# Reading side-chain replacements in a minibinder for a chagasin-like protein

A tryptophan on one of the target's strands offers a binder a broad aromatic surface, in a site that also includes an isoleucine, several arginines and accessible backbone groups. The target is a proteinase inhibitor I42 chagasin domain-containing protein from Streptomyces.

Target sequence: MLGRTLLALTALTTALVIPSAAPDADAAVLATTSLTNTSHGRTLNLPTGDQISVRLRPIQGNGEKWTWSTPVVSSADVLTRTEGHETPDGGATADIRVDGPGQSDITAQRTCTSTRPQHRCRHLTFQWRVTVNAH

The binder is a 90-residue minibinder that meets the target through two helices and the loop preceding them.

Starting sequence: HYYYLEGGRAYLNEEEFYESNAYFQFLEIQQDIREYYEREYEEYGRISYEEYLRRVERLDDAFDELFEEYGENPENPLEILRDFLERYFQ

Folding the sequences together gives this model.
């Protein structure tokens, strides 16, 4: 295997040339954007027709467990949630389609419960939010 | 326990710290490491259940110290986290 140094003269390239049959140009442009716990506060710029996959996992630590509500959208003209539910472990999932131009938020609540007898959750809820600008 | 300073630099107070992205990033990293140990035991069988429990206990103790350190000096949470991760994984 190549044991080359990091000082290689070749720039990092990730150009992917896909030999497309080009039967459907919209299919060739459509993508899925994955959102997770750390996506909070992002602003996305996505074309109509794209998909959004939201996967929120429960968080446990510091005597706290944080569980999720199912993600919702703020503008049904812009985003359509095609699937959504809470998972048994306390996470949440949603599939969302970008249906039209405009702006919509995707929001979910996370809720704290204590996992230690003498610990109190310092805050009971927190709103996760991603903003989508669709074109 | 309040972590903000009056009349000086702006620090997160106790409520702002526990709502901050930094706090949740710390929890997320702790969870990621815990899940890595869980896979090492449950999925791959590389460690025993007892070793898994010891590693989780050590992890939780280390993160308890991190939360205490950050709460005393919240000005640079990412630097504190980076220094912690370097010590923990050395």
């Amino acid at each position: 295997m190549l044991g080359r140094t990091l000082l290689a003269l070749t720039a990092l390239t990730t150009a992917l040339v896909i030999p497309s049959a080009a039967p459907d140009a919209d299919a060739a442009v459509l993508a899925t954007t994955s959102l997770t716990n750390t996506s909070h506060g992002r602003t996305l710029n996505l074309p109509t027709g794209d998909q959004i996959s939201v996967r929120l996992r429960p968080i446990q630590g510091n005597g706290e467990k944080w569980t999720w509500s199912t993600p919702v959208v703020s503008s049904a003209d812009v985003l359509t949630r095609t699937e959504g539910h809470e998972t048994p472990d306390g996470g949440a999932t949603a599939d969302i389609r970008v249906d039209g131009p405009g702006q919509s938020d995707i929001t979910a609540q996370r809720t704290c419960t204590s996992t230690r007898p003498q610990h109190r959750c310092r805050h009971l809820t927190f709103q996760w939010r991603v903003t989508v600008n669709a074109h | 326990h309040y972590y903000y300073l009056e009349g000086g630099r702006a620090y997160l107070n106790e409520e702002e710290f526990y709502e901050s992205n930094a706090y949740f990033q710390f929890l997320e990293i702790q969870q990621d490491i815990r899940e890595y140990y869980e896979r090492e035991y449950e999925e791959y069988g590389r460690i025993s259940y007892e070793e898994y429990l010891r590693r989780v206990e050590r992890l939780d103790d280390a993160f308890d110290e991190l939360f205490e350190e950050y709460g005393e000096n919240p000005e640079n949470p990412l630097e504190i986290l980076r220094d912690f991760l370097e010590r923990y994984f050395q």

Every structure and outcome here comes from a computer model's view of the interface, with nothing measured in a lab. Each candidate makes one replacement in the working design, the highest-ranking binder so far, and is compared with it.

## 1. R34->L

R34->L, in the binder's first helix, ranks lower than the starting design. The arginine hydrogen-bonds to the backbone of target Q60, and with leucine the model finds no reliable placement for the binder. A hydrocarbon side chain cannot donate that bond, which probably accounts for the drop.

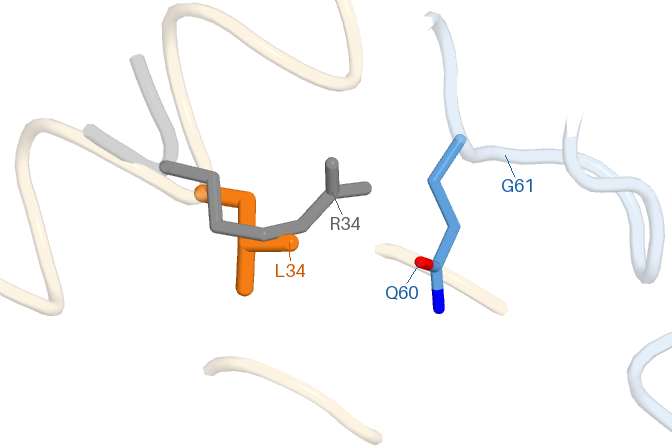
R34->L beside target Q60 and G61, with the old side chain in gray, the new one in orange and target residues in blue. Each close-up shows one of several predicted models, with close polar atoms joined by dashes; only those that persist from model to model count as bonds in the text.

## 2. R34->Y

With R34->Y, predicted affinity decreases sharply. The bound arrangement is again uncertain. Tyrosine can donate a hydrogen bond, but its rigid ring may be unable to bring the hydroxyl to the backbone of target Q60, which the flexible arginine reaches.

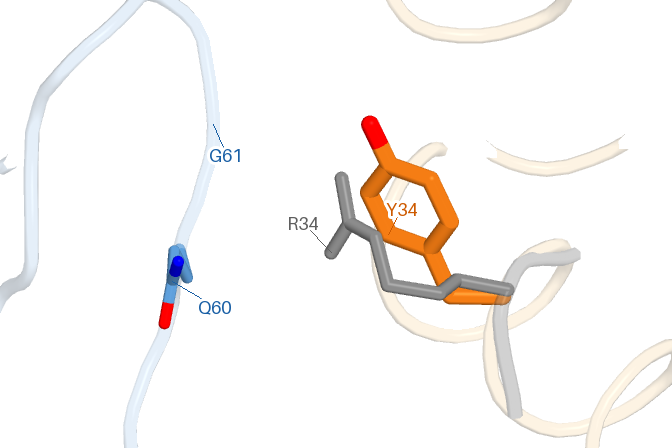
R34->Y near target Q60 and G61, with the candidate overlaid on the working design's pose.

## 3. Q31->E

Q31->E, also in the first helix, is computed to be unfavorable. The glutamine rests against target R57 and hydrogen-bonds to the backbone of target Q60. Glutamate might seem a natural partner for an arginine, yet it yields no dependable pose. It lacks the amide NH2, so a likely cost is the ability to donate a bond to a backbone carbonyl.

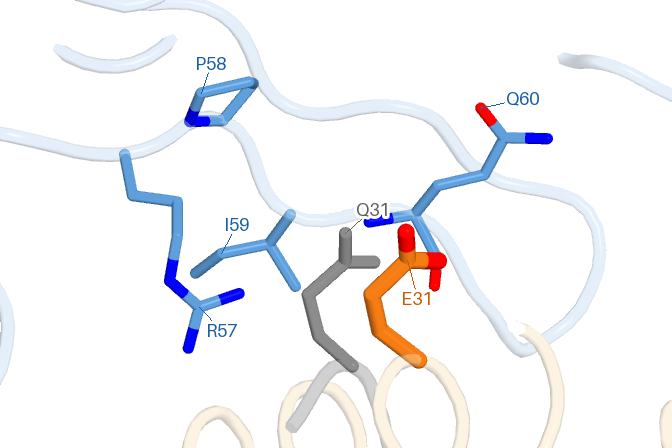
Q31->E with target R57, P58, I59 and Q60.

## 4. D64->Q

In the second helix, D64->Q is predicted to be tolerated, ranking about level with the working design. The aspartate forms a salt bridge with target R116, whereas glutamine only grazes R116 and target N62. This suggests that the charge pair is dispensable. With nothing gained, the binder keeps D64.

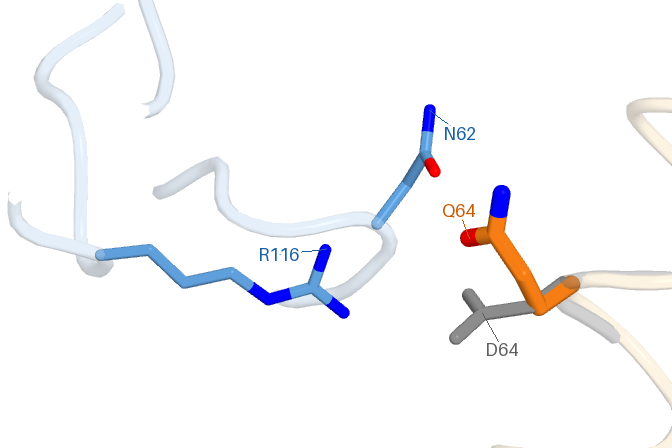
D64->Q alongside target N62 and R116.

## 5. Y18->N

Y18->N, in the loop before the first helix, ranks far higher. Tyrosine lies against target R122, while asparagine hydrogen-bonds to the backbone of target H40, and the binder shifts its pose.

Binder H1 and Y2 now meet target T38, and binder N21 bonds to target R110. In exchange, binder E14 loses its salt bridge with target R122, binder E19 leaves target H123, and binder E28 loses its hydrogen bond to target N37. The small amide may permit a better overall seating, so the benefit need not come from its own bond alone. This candidate becomes the working design.

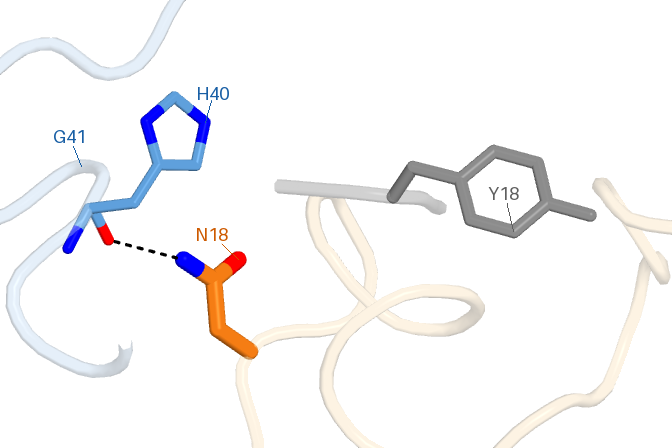
Y18->N near target H40 and G41, with the previous binder overlaid on the new pose.

## 6. L27->G

L27->G is predicted to be severely damaging. From the first helix, leucine covers target I59 and G61, and without it the binder has no well-defined position. Glycine removes that nonpolar surface and also tends to loosen helices, and either effect could contribute.

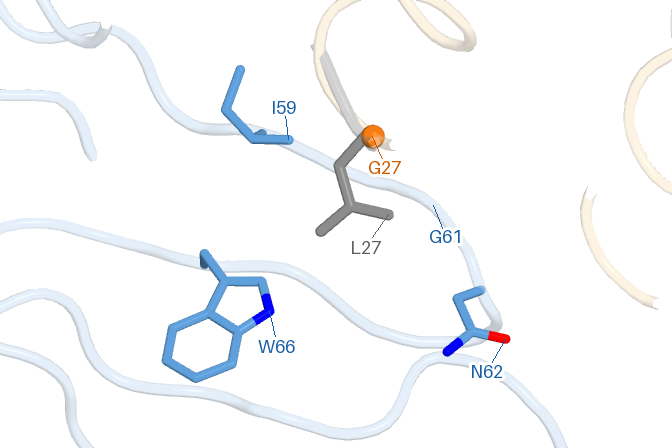
L27->G overlaid on the working design's pose, with target I59, G61, N62 and W66.

## 7. Y23->N

The first-helix replacement Y23->N is expected to reduce affinity greatly. Tyrosine hydrogen-bonds to target N62 and E64, while the asparagine candidate cannot be placed with confidence. Asparagine is polar too, but probably too short to span the same gap.

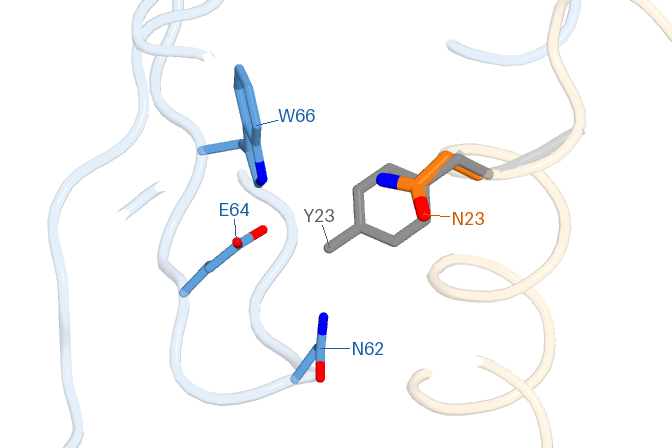
Y23->N with target N62, E64 and W66, shown in the working design's pose.

## 8. F24->D

F24->D, at the next helix position, ranks far lower. Phenylalanine nestles against target W66, R110 and F126, where aromatic rings and arginine's flat guanidinium group suit a ring. Aspartate gives no trustworthy pose. It offers little nonpolar surface, and burying its charge is likely to be costly even near an arginine.

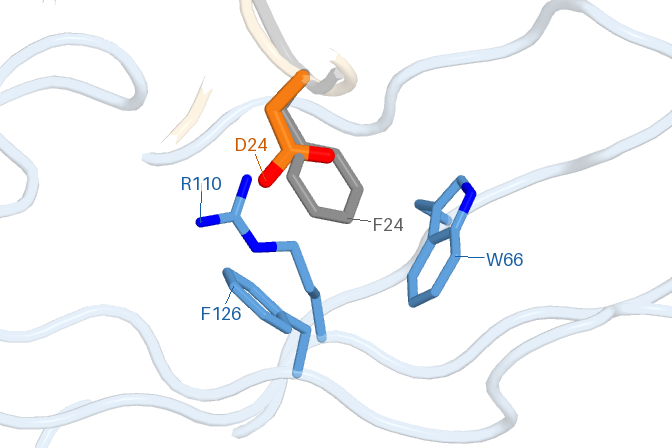
F24->D overlaid on the working design's pose, among target W66, R110 and F126.

## 9. F24->Q

F24->Q is computed to be strongly unfavorable. Glutamine still lies against target R110 but loses phenylalanine's contacts with target W66 and F126. Since a neutral replacement also fares badly, the missing ring explains both results here better than charge alone does.

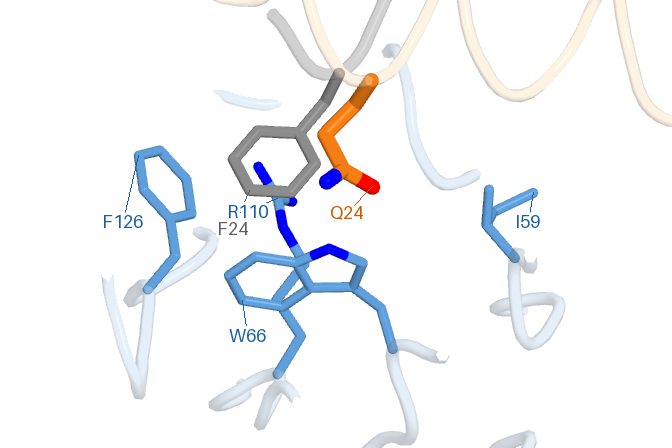
F24->Q with target I59, W66, R110 and F126.

## 10. Y2->F

Predicted affinity increases with Y2->F, near the binder's N-terminus. Both rings rest on target T38, and binder E28 gains a contact with the same threonine. Removing the hydroxyl may let the ring settle more easily, though its unchanged contact leaves the reason open. F2 joins N18 in the working design.

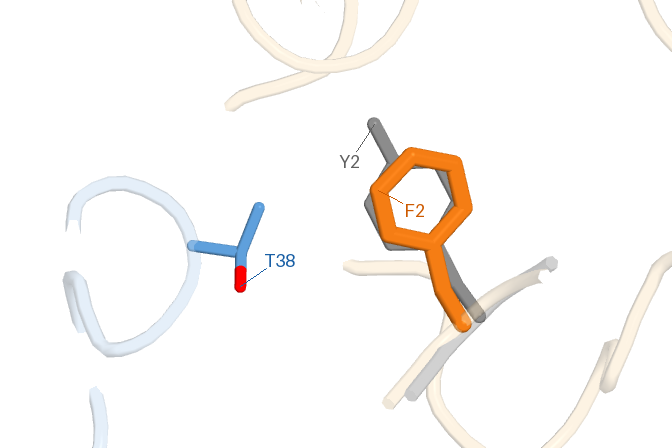
Y2->F next to target T38.

## 11. L27->H

The candidate carrying L27->H ranks much lower. Leucine's fit over target I59 and G61 gives way to an unresolved binding mode. Histidine has bulk, but it is flat and polar. Together with the glycine result, this suggests a need for an aliphatic side chain of about leucine's shape.

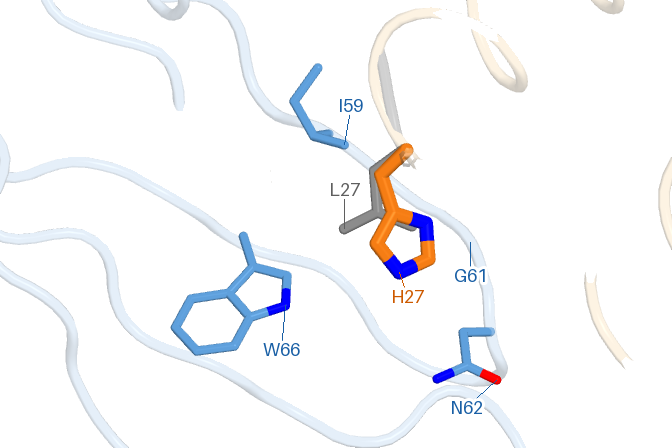
L27->H with target I59, G61, N62 and W66, shown in the working design's pose.

## 12. Q31->S

Q31->S is predicted to be highly damaging. In the working design, glutamine hydrogen-bonds to the backbone of target P58 and Q60 and leans on target I59. Serine leaves the pose in doubt, plausibly because it cannot reach that far. Glutamate has the length and serine has a donor, but this position seems to need both.

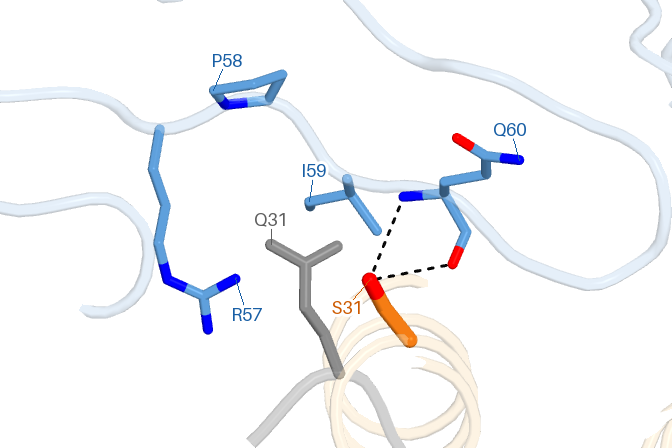
Q31->S beside target R57, P58, I59 and Q60.

## 13. R34->N

For R34->N, predicted affinity decreases steeply. Arginine's bond to the backbone of target Q60 disappears, and asparagine finds no lasting partner. Elsewhere, binder H1 and E28 lose hold of target T38, although binder N21 gains a bond to the backbone of target N37. All the replacements at position 34 point to a need for a long, flexible donor.

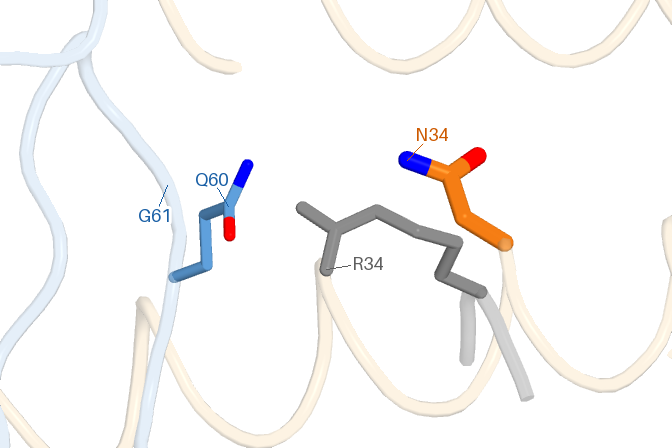
R34->N with target Q60 and G61.

## 14. D64->E

D64->E in the binder is computed to be very unfavorable. Aspartate pairs with target R116, while glutamate, despite its identical charge, produces no convincing complex. The contacts do not explain this, and length alone cannot, because the similarly sized glutamine is tolerated in the starting design. The two candidates do have different backgrounds, which limits the comparison.

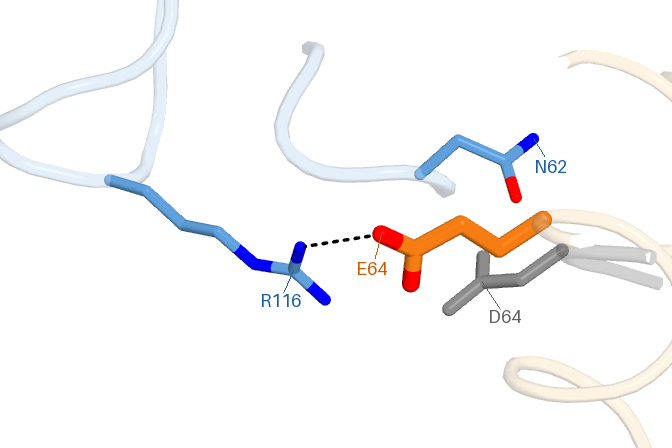
D64->E near target N62 and R116.

## 15. H1->D

H1->D, at the binder's first residue, is expected to enhance affinity. Histidine both touches and hydrogen-bonds to target T38. Aspartate keeps only the hydrogen bond, while binder E28 gains packing against target N37. A compact acceptor may be enough here and may let other side chains fit better. D1 is carried into the working design.

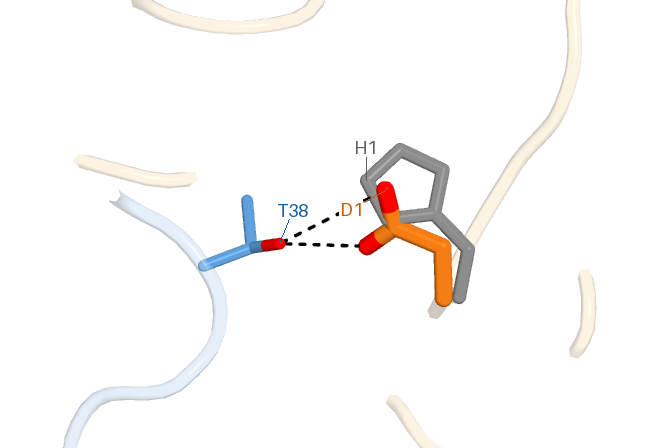
H1->D beside target T38.

## 16. N21->Q

N21->Q, in the loop just before the first helix, ranks lower. Asparagine sits against target H40, and the longer glutamine reaches target F126 as well. However, binder E28 loses its hydrogen bond to target N37, its contact with target T38 and its salt bridge with target R57. These more distant losses appear to outweigh the local gain, and N21 stays.

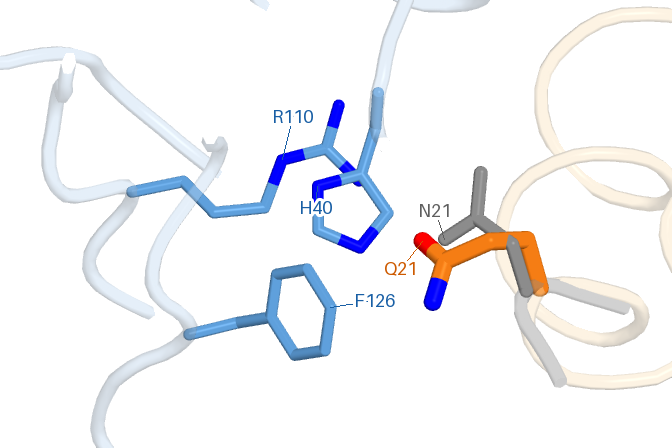
N21->Q with target H40, R110 and F126.

## 17. F67->A

In the second helix, F67->A is predicted to be very damaging. Phenylalanine presses against target N62, whereas alanine merely brushes target N62 and R122. A methyl group probably leaves the ring's space unfilled, and the ring may also help support the binder's own fold.

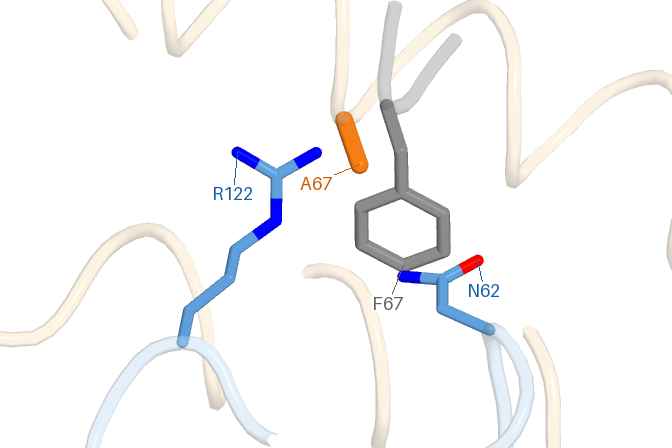
F67->A near target N62 and R122.

## What the target asks of a binder

The best design overall is candidate 15, which carries Y18->N, Y2->F and H1->D. It ranks far higher than the start, and its interface is predicted with confidence.

Final sequence: DFYYLEGGRAYLNEEEFNESNAYFQFLEIQQDIREYYEREYEEYGRISYEEYLRRVERLDDAFDELFEEYGENPENPLEILRDFLERYFQ

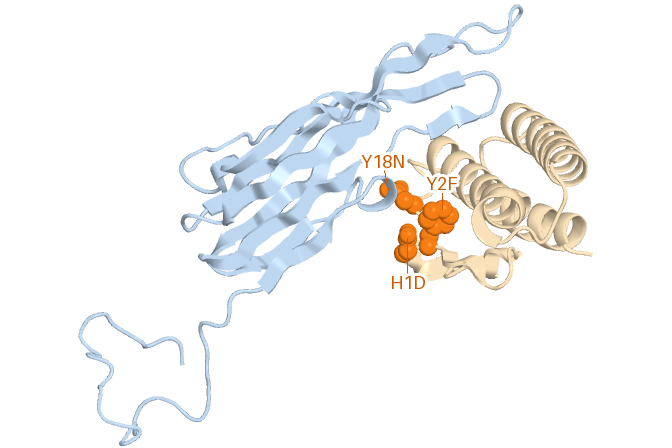
The whole final complex, with the target in pale blue, the binder in pale orange and side chains that differ from the start as orange spheres.

The predictions favor an interface built on the binder's first helix. It needs an aromatic ring at F24 for target W66, R110 and F126, and an aliphatic side chain at L27 for target I59 and G61. Its polar groups need reach: binder Y23 extends to target N62 and E64, while binder Q31 and R34 bond to the target backbone around Q60. Binder E28, D32 and E35 form salt bridges with target R57, though no candidate tests them directly.

In the binder's leading loop, the predictions favor compact polar residues, with N18 and N21 at target H40 and D1 at target T38, along with a plain phenyl ring at F2. In the second helix, they favor the bulk of F67 against target N62. Binder position 64 suits aspartate and, at least in the starting design, glutamine.

The changes to avoid, as modelled, are small or polar residues at binder positions 24 and 27, shorter side chains at 23, 31, 34 and 67, and loss of the donor at 31. Tyrosine at 34 is also disfavored, as are the seemingly mild extensions N21->Q and D64->E.